# Nanobody contacts with the FAD assembly factor SdhE

The target is the FAD assembly factor SdhE from Alphaproteobacteria.

Target sequence: MTGLEGTSAGLDVRRKRNLYRAWHRGMREMDLLMGPFAEARLGDMSEEELDQFEALLDIPDQDLFSYITGTKEMPEDVRLPIYDTLLAFHGDLLKRG

Starting nanobody, numbered sequentially: QVQLQESGGGLVAAGGSLRLSCAASGNLSSFAVMGWYRQAPGKERELVASILLGIIPNYADSVKGRFTISRDNAKNTVYLAMASLKPEDTAVYYCAAISYDSLNFRGIDASSYNYWGQGTQVTVSS

A model of the two together, with the target as the first chain:
């Protein structure tokens, strides 16, 4: 087991489903992109943030990968505030070194 | 056994550019994090840039806007593109990596890196 152990205790059905979706993207890189973020933040997301997170989860992995790496321009109507929060979460983890 | 090998260092005038390369003997997909550290004489080794999962970059404040980290899977290489170089950028630059087995989402610092290159000298003349 290479990822974080999921903790779904105390989460409602919607958040439990989103935690499962975040960890089961089908690529190790994408699981580790989405899973730890979901574990840290799902419990505190408002309904609006959950809507945004679900939209983020609906983005096909190849497209999301291309947007983050800059290989493909992310459409303005696809870019939601939760996307910037995702990037900041991982950026903060890296800044300690 | 995986080894990291840097190249592209050298002498450059202030304001100039260099691109450092880090080749791995194994597949780059084996690493969750790739990073560049540097060490100037008499100073502690410091983070310059890192890239998580090959997709999320991070930069030291002193190099933001001037340096770019990237990964090219086709060439099995991680790059550090350095522009607007200053004399204070003079250092030995080290490529480093964290395997997936060693990744810790509670925090990443220099002790987290379990693979290191030999270093390449960058000298920026005024």

All structures and effects on binding described here are computed estimates that have not been tested by experiment.

## The target's C-terminus and the CDR2 and CDR3 loops

Trial 1 made the mutation D109G in the nanobody's CDR3, where Asp109 only grazed the target's Arg96 and Gly97. The variant ranked about level with the starting design, which remained the baseline. Gly109 kept a faint contact with Gly97, suggesting that the carboxylate had contributed little despite the nearby arginine.

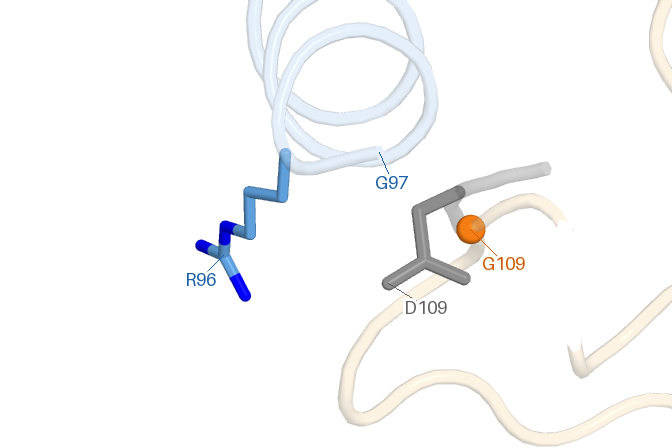
D109G beside target Arg96 and Gly97, with the old side chain in gray, the new one in orange and target residues in blue. Each close-up shows one of several predicted models, with close polar atoms joined by dashes; the text follows the consensus of the predictions, so the two can differ.

Trial 2 combined N58Y/Y100I/F105W. In CDR2, Asn58 lay against target Leu94 and Lys95 and hydrogen-bonded to the Leu94 backbone. In CDR3, Tyr100 touched target Arg28 and Leu32, while Phe105 touched Leu32, Pro36 and Leu93. The modelled interaction was essentially unchanged, so the baseline stayed. Tyr58 kept both neighbors without the hydrogen bond, Ile100 retained only Leu32, and Trp105 only Pro36. Binder Val33 and Ile108 gained packing, and binder Lys64 no longer sat near the like-charged target Lys95, so gains and losses may have cancelled.

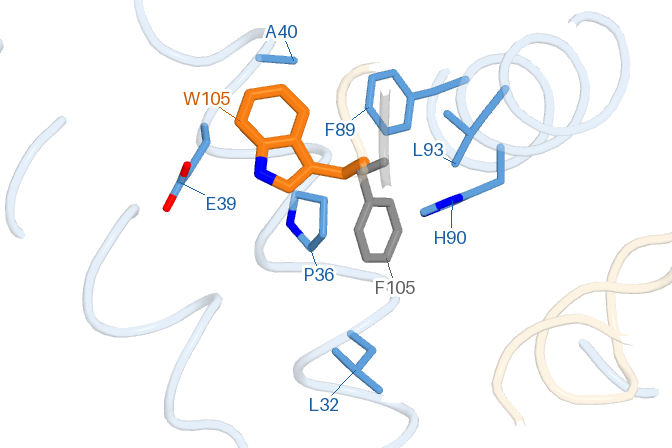
F105W with target residues including Leu32, Pro36 and Leu93.

Trial 3 introduced L53D in CDR2, where Leu53 nestled against target Glu29, Leu32 and Leu33. The variant ranked far worse and was dropped. It could not be placed reliably on the target. Aspartate would put a negative charge against leucines and beside a glutamate, probably incurring both a desolvation cost and repulsion.

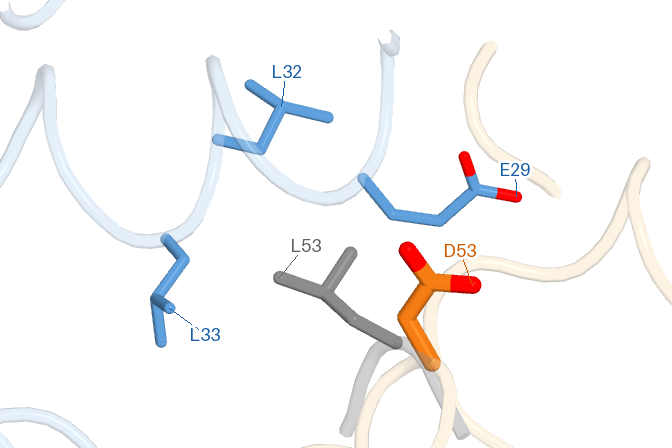
L53D overlaid on the earlier pose, with target Glu29, Leu32 and Leu33.

## The helix around Leu94 and the surface around Pro36

Trial 4 tested V33I/N58Y/I108L. Val33 in CDR1 scarcely reached target Leu94, Asn58 bonded to that residue's backbone, and Ile108 in CDR3 shared a backbone hydrogen bond with target Gly97. The modelled interaction got stronger, and this became the baseline. Ile33 now rested on Leu94, Tyr58 on Leu94 and Lys95, and Leu108 on Leu93. Binder Arg106 exchanged its backbone hydrogen bond to target Arg96 for a salt bridge with Glu39, and the binder's Lys64 was again clear of Lys95. Fuller coverage of the target's leucines plausibly outweighed the lost hydrogen bonds, though no single mutation can be credited.

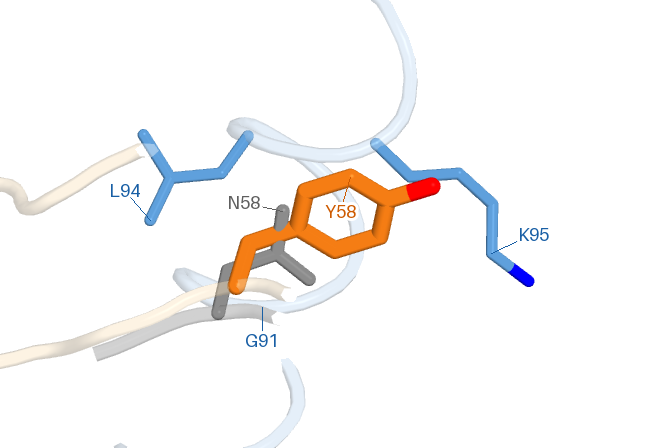
N58Y with target Gly91, Leu94 and Lys95.

Trial 5 added I55V/F105W/D109G. Ile55 in CDR2 contacted target Phe65, Ile68 and Thr69, Phe105 lay on Leu32, Pro36 and Leu93, and Asp109 remained peripheral. The set was predicted to stabilize the complex and was carried forward. Val55 kept only Thr69, Trp105 spread across Trp23, Pro36 and Glu39, and Gly109 hardly touched the target. Binder Leu52 also reached target Leu32. The broad indole may have suited this surface, but it had come with no net gain in trial 2, and its share here was not isolated.

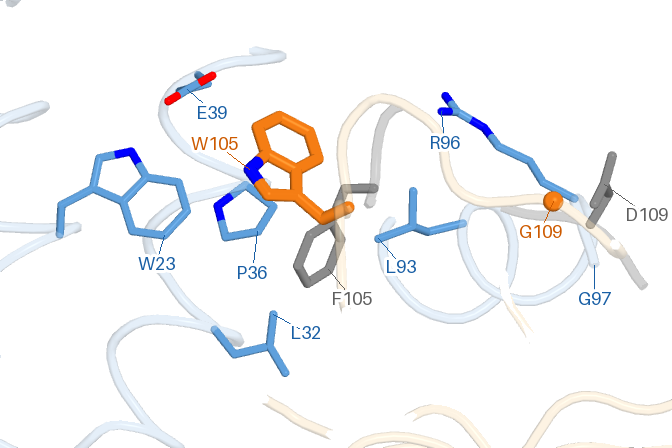
F105W/D109G with target residues including Trp23, Pro36, Glu39, Arg96 and Gly97.

Trial 6 made G109S, at a residue that merely brushed target Arg96 and Gly97. The ranking hardly moved, and glycine was retained. Ser109 was just as loosely engaged. Together with trial 1, this suggested that the position mattered little, at least among aspartate, glycine and serine.

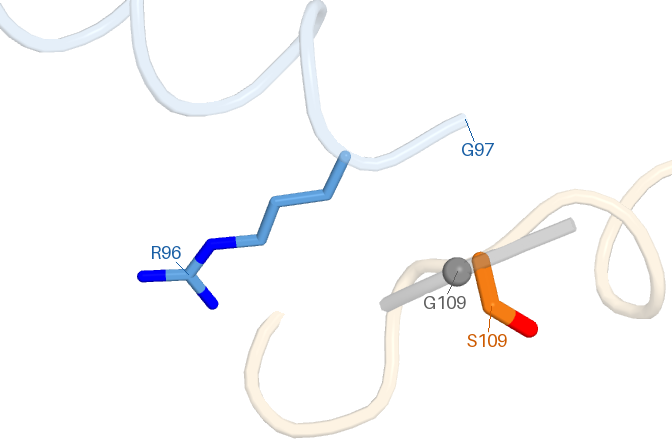
G109S beside target Arg96 and Gly97.

Trial 7 brought together Y58D/Y100R/W105F. Tyr58 had covered target Leu94 and Lys95, Tyr100 had covered Arg28 and Leu32, and Trp105 had covered Trp23, Pro36 and Glu39. The design ranked much worse, leaving the baseline in place. No dependable binding geometry emerged. Arg100 would face the like-charged Arg28, and Asp58 would bring charge against Leu94, even with Lys95 nearby. These seem likelier causes than phenylalanine, which earlier baselines had accommodated.

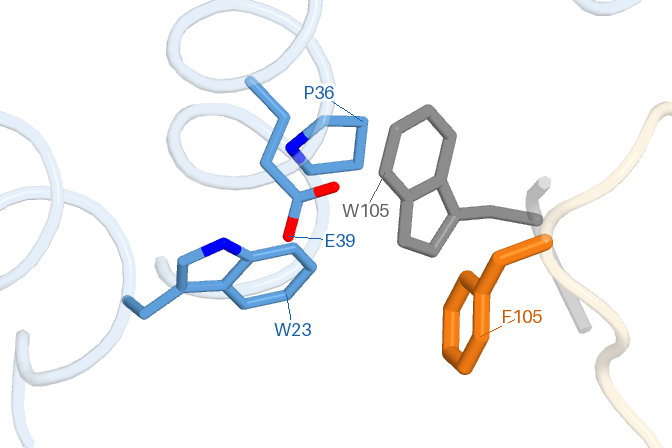
W105F overlaid on the earlier pose, with target Trp23, Pro36 and Glu39.

Trial 8 changed CDR3 with R106I/G109T/Y113H. Arg106 formed the salt bridge with target Glu39, whereas Gly109 and Tyr113 only skirted the target's C-terminus. These mutations were predicted to destabilize the complex greatly and were discarded. The model found no convincing placement. Isoleucine cannot pair with glutamate, making the missing salt bridge a reasonable suspect, although the other mutations could have altered the loop's shape.

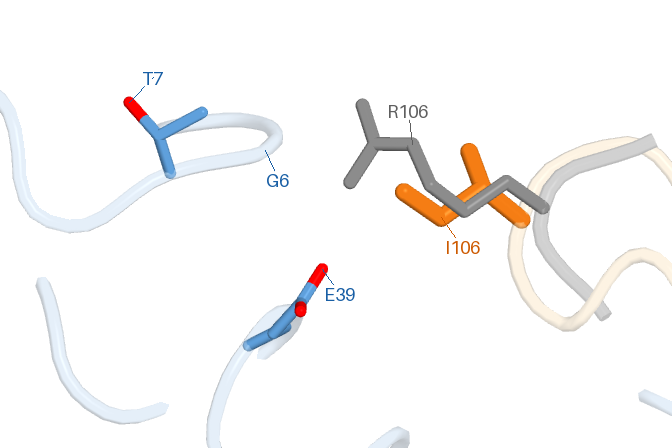
R106I overlaid on the earlier pose, with target Gly6, Thr7 and Glu39.

## CDR2 between Leu32, Thr69 and His90

Trial 9 rewrote consecutive CDR2 residues as V55M/I56Q/P57V. Val55 touched target Thr69, Ile56 sat against Ile68 and His90, and Pro57 lay just within reach of Leu94. The modelled interaction became much weaker, so none was kept. Met55 still met Thr69, Gln56 met Leu87 and His90, and Val57 remained marginal. Elsewhere, binder Ser50 gained a hydrogen bond to the target while Ser29 lost one, and Trp105 traded Glu39 for Leu32. These contacts did not clearly explain so large a drop. A polar amide in a largely nonpolar spot, or the loss of proline's rigidity, may have contributed.

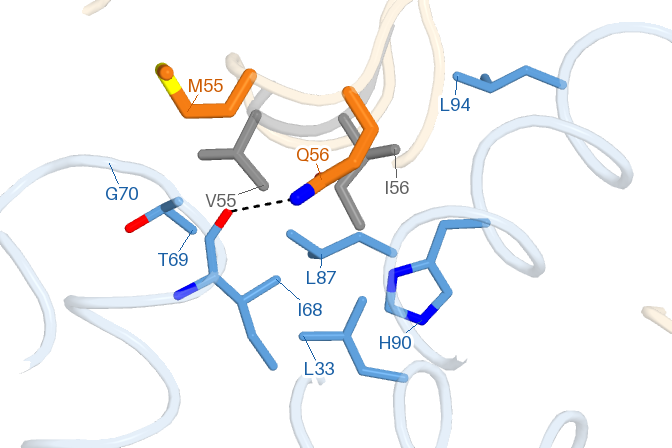
V55M/I56Q with target residues including Ile68, Thr69, Leu87 and His90.

Trial 10 applied L52I/L53Q/Y100Q. Leu52 spanned target Leu32, His90 and Leu94, Leu53 adjoined Glu29, Leu32 and Leu33, and Tyr100 leaned on Arg28 and Leu32. The result ranked far below the baseline and was set aside. Its position on the target was too uncertain to assign contacts. Every replaced residue had touched Leu32, so the glutamines probably left this hydrophobic patch poorly matched, echoing trial 3.

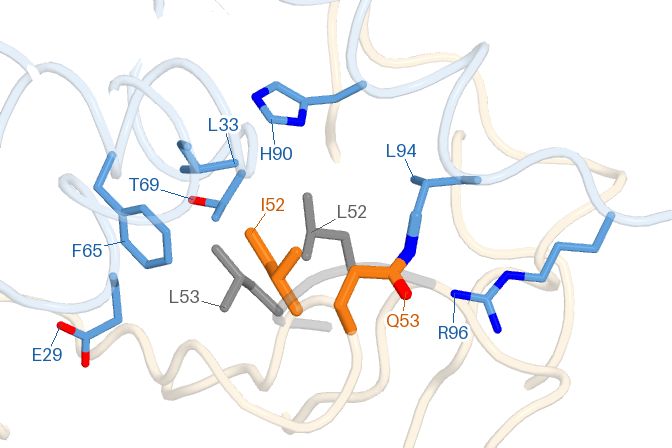
L52I/L53Q with target residues including Glu29, Leu33, His90 and Leu94.

## CDR3 across Leu32, Pro36 and Leu93

Trial 11 examined Y100I/W105Y/L108V. Tyr100 contacted target Arg28 and Leu32, Trp105 contacted Trp23, Pro36 and Glu39, and Leu108 contacted Leu93. A large destabilization was predicted, and the baseline held. Ile100 and Val108 kept their predecessors' partners, while Tyr105 hydrogen-bonded to the Leu32 backbone and lay against Pro36, Phe89, His90 and Leu93. However, binder Leu52 and Leu103 both lost target Leu32, and binder Ser29 lost its hydrogen bond to Arg28. The new contacts may therefore have come at the expense of the fit around Leu32.

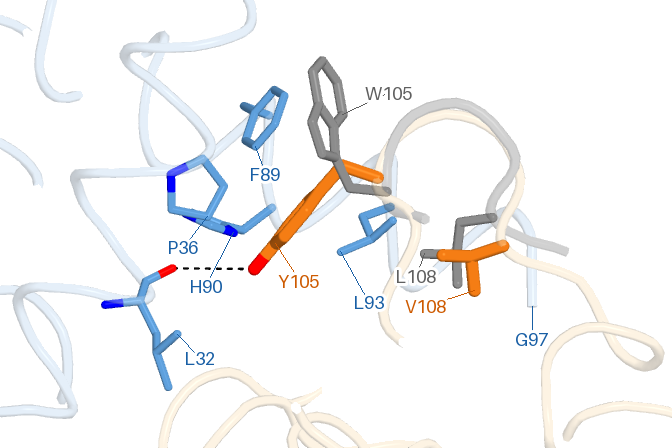
W105Y/L108V with target residues including Leu32, Pro36 and Leu93, the old binder being overlaid on the new pose.

Trial 12 made the single mutation L103Y in CDR3, where Leu103 rested against target Leu32. This variant ranked better and became the baseline. Tyr103 kept that partner, while binder Val55 reached target Ile68 and Trp105 reached Ala40. Binder Leu52 lost Leu32 and Ser29 lost its bond to Arg28, so those same losses could not by themselves account for trial 11. The gain belonged to the tyrosine, whose ring may have covered Leu32 better or helped seat the neighboring loop residues.

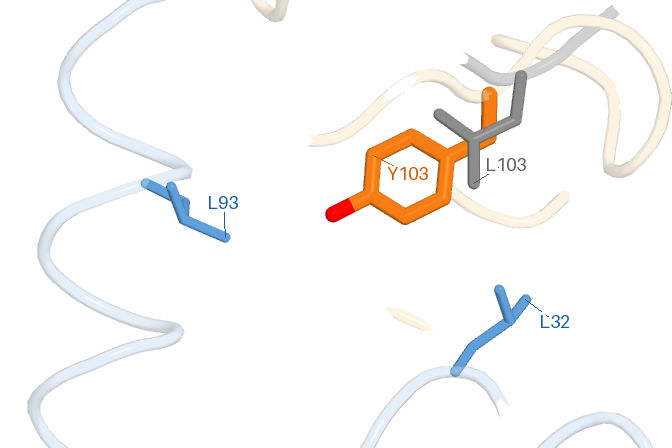
L103Y with target Leu32 and Leu93.

Trial 13 tried Y58N/W105Y/L108V. Tyr58 lay on target Leu94 and Lys95, Trp105 now extended over Pro36, Glu39, Ala40, Phe89 and Leu93, and Leu108 touched Leu93. The modelled interaction weakened sharply, and the mutations were not adopted. Asn58 regained its hydrogen bond to Leu94, and Tyr105 bonded to Glu39 while touching Trp23 and Pro36. Val108 left Leu93, framework Tyr37 and Leu47 lost target Gly97, and binder Lys64 again approached target Lys95. The added hydrogen bonds apparently could not offset a looser hold on the target's C-terminal end.

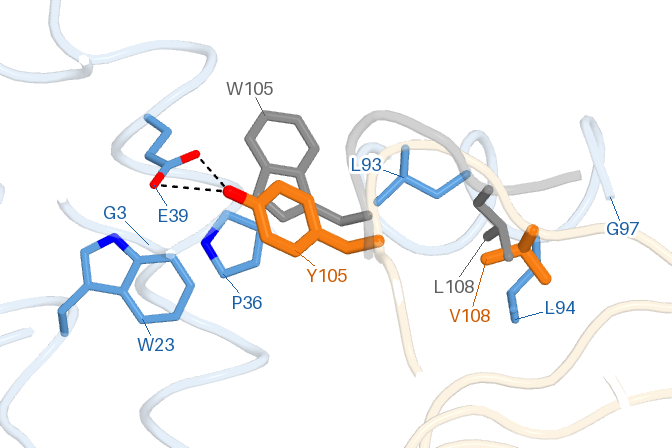
W105Y/L108V with target residues including Trp23, Pro36, Glu39, Leu93 and Gly97.

Trial 14 used Y58D/Y103L/W105F, replacing the tyrosine on target Leu94 and Lys95, the tyrosine on Leu32, and the tryptophan spanning Pro36 to Leu93. It ranked far worse, and the baseline was unchanged. The complex could not be modelled with confidence. Leu103 and Phe105 had both appeared in earlier baselines, so suspicion fell mainly on Asp58, which this variant shared with trial 7, although it was never tested alone.

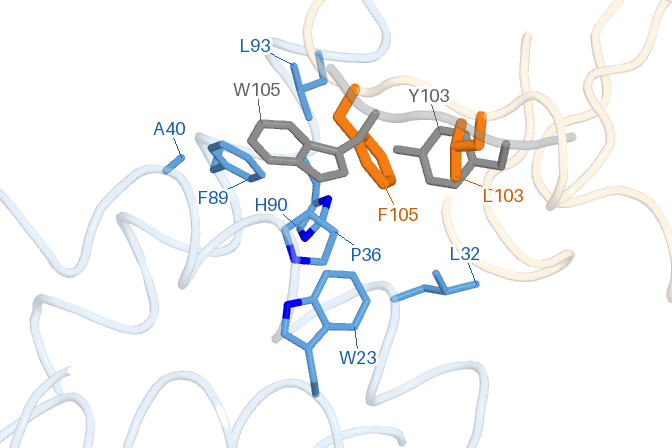
Y103L/W105F overlaid on the earlier pose, with target residues including Leu32, Pro36 and Leu93.

Trial 15 substituted Y100L/Y103F/W105S. Both tyrosines touched target Leu32, Tyr100 also met Arg28, and Trp105 covered the surface around Pro36. The combination was predicted to destabilize the complex severely and was abandoned. No trustworthy arrangement was obtained. Serine is too small to replace an indole's packing, which offers the simplest explanation, but the tyrosine replacements may also have mattered.

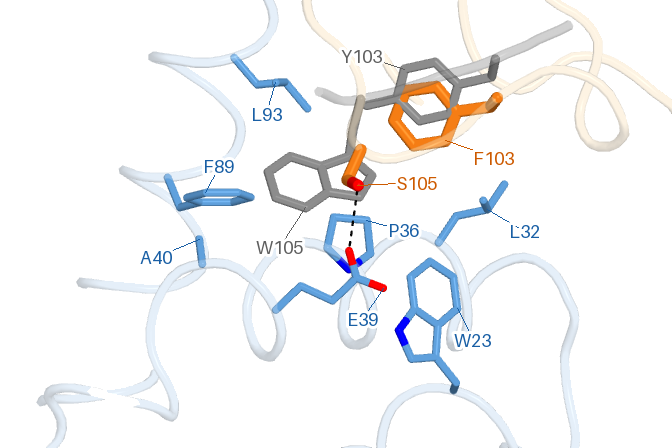
Y103F/W105S overlaid on the earlier pose, with target residues including Leu32, Pro36, Phe89 and Leu93.

## CDR1 and CDR2 along the target's leucines

Trial 16 made I33V/L53I/I56A. Ile33 touched target Leu94, Leu53 sat against Glu29, Leu32 and Leu33, and Ile56 now met Leu87 and His90. The modelled interaction was far weaker, so the baseline stood. Val33 still reached Leu94, but Ile53 had moved to Thr69, which binder Val55 no longer touched, and Ala56 only grazed Leu94. CDR2 appeared to have slipped, suggesting that side-chain size and branching mattered as well as hydrophobicity.

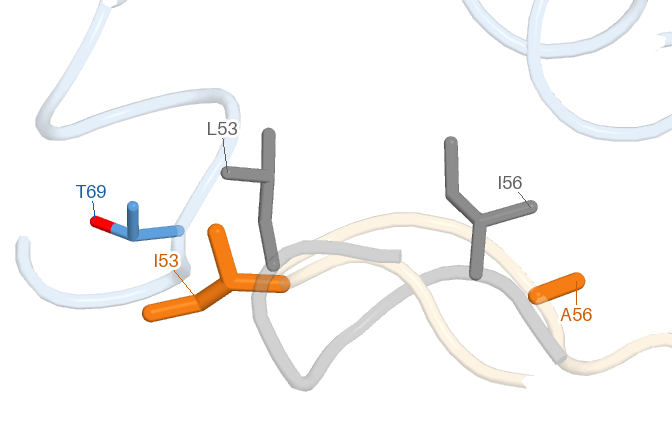
L53I/I56A with target Thr69, the old binder being overlaid on the new pose.

## The interface as a whole

The best design came from trial 12 and carried V33I/I55V/N58Y/L103Y/F105W/I108L/D109G. It ranked far better than the starting nanobody, and its predicted interface was of moderate confidence.

Final sequence: QVQLQESGGGLVAAGGSLRLSCAASGNLSSFAIMGWYRQAPGKERELVASILLGVIPYYADSVKGRFTISRDNAKNTVYLAMASLKPEDTAVYYCAAISYDSYNWRGLGASSYNYWGQGTQVTVSS

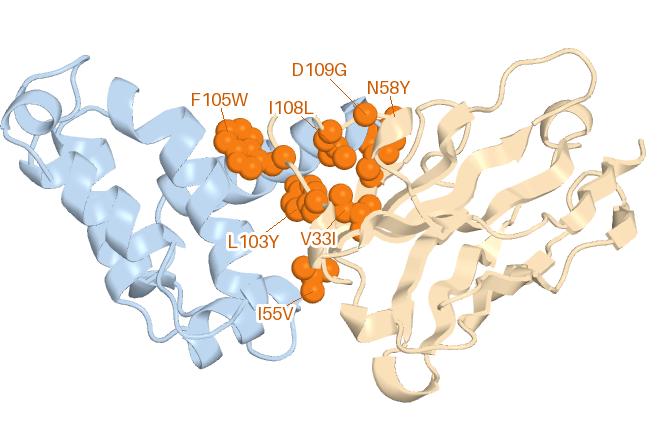
The final complex, with the target in pale blue, the binder in pale orange and side chains that differ from the start as orange spheres.

The predictions favored broad, mostly nonpolar coverage of the target's helices. Around target Leu32, they favored leucine at binder position 53 and tyrosines at 100 and 103. Around target His90, Leu93 and Leu94, the preferred set was Ile33, Leu52, Ile56, Tyr58 and Leu108, with Val55 reaching target Ile68 and Thr69. A large aromatic residue at 105, tryptophan in the best design, covered target Pro36 and its neighbors. Binder Arg106 supplied a positive partner for target Glu39, and framework Tyr37 and Leu47 held the terminal Gly97. Position 109 was largely indifferent among aspartate, glycine and serine.

The predictions disfavored aspartate at 53 most directly. With less certainty, because the mutations came in groups, they also disfavored glutamine at 53 or 56, aspartate at 58, arginine or glutamine at 100, removal of Arg106, and smaller side chains at 56, 105 and 108 in place of those covering the target's hydrophobic surface.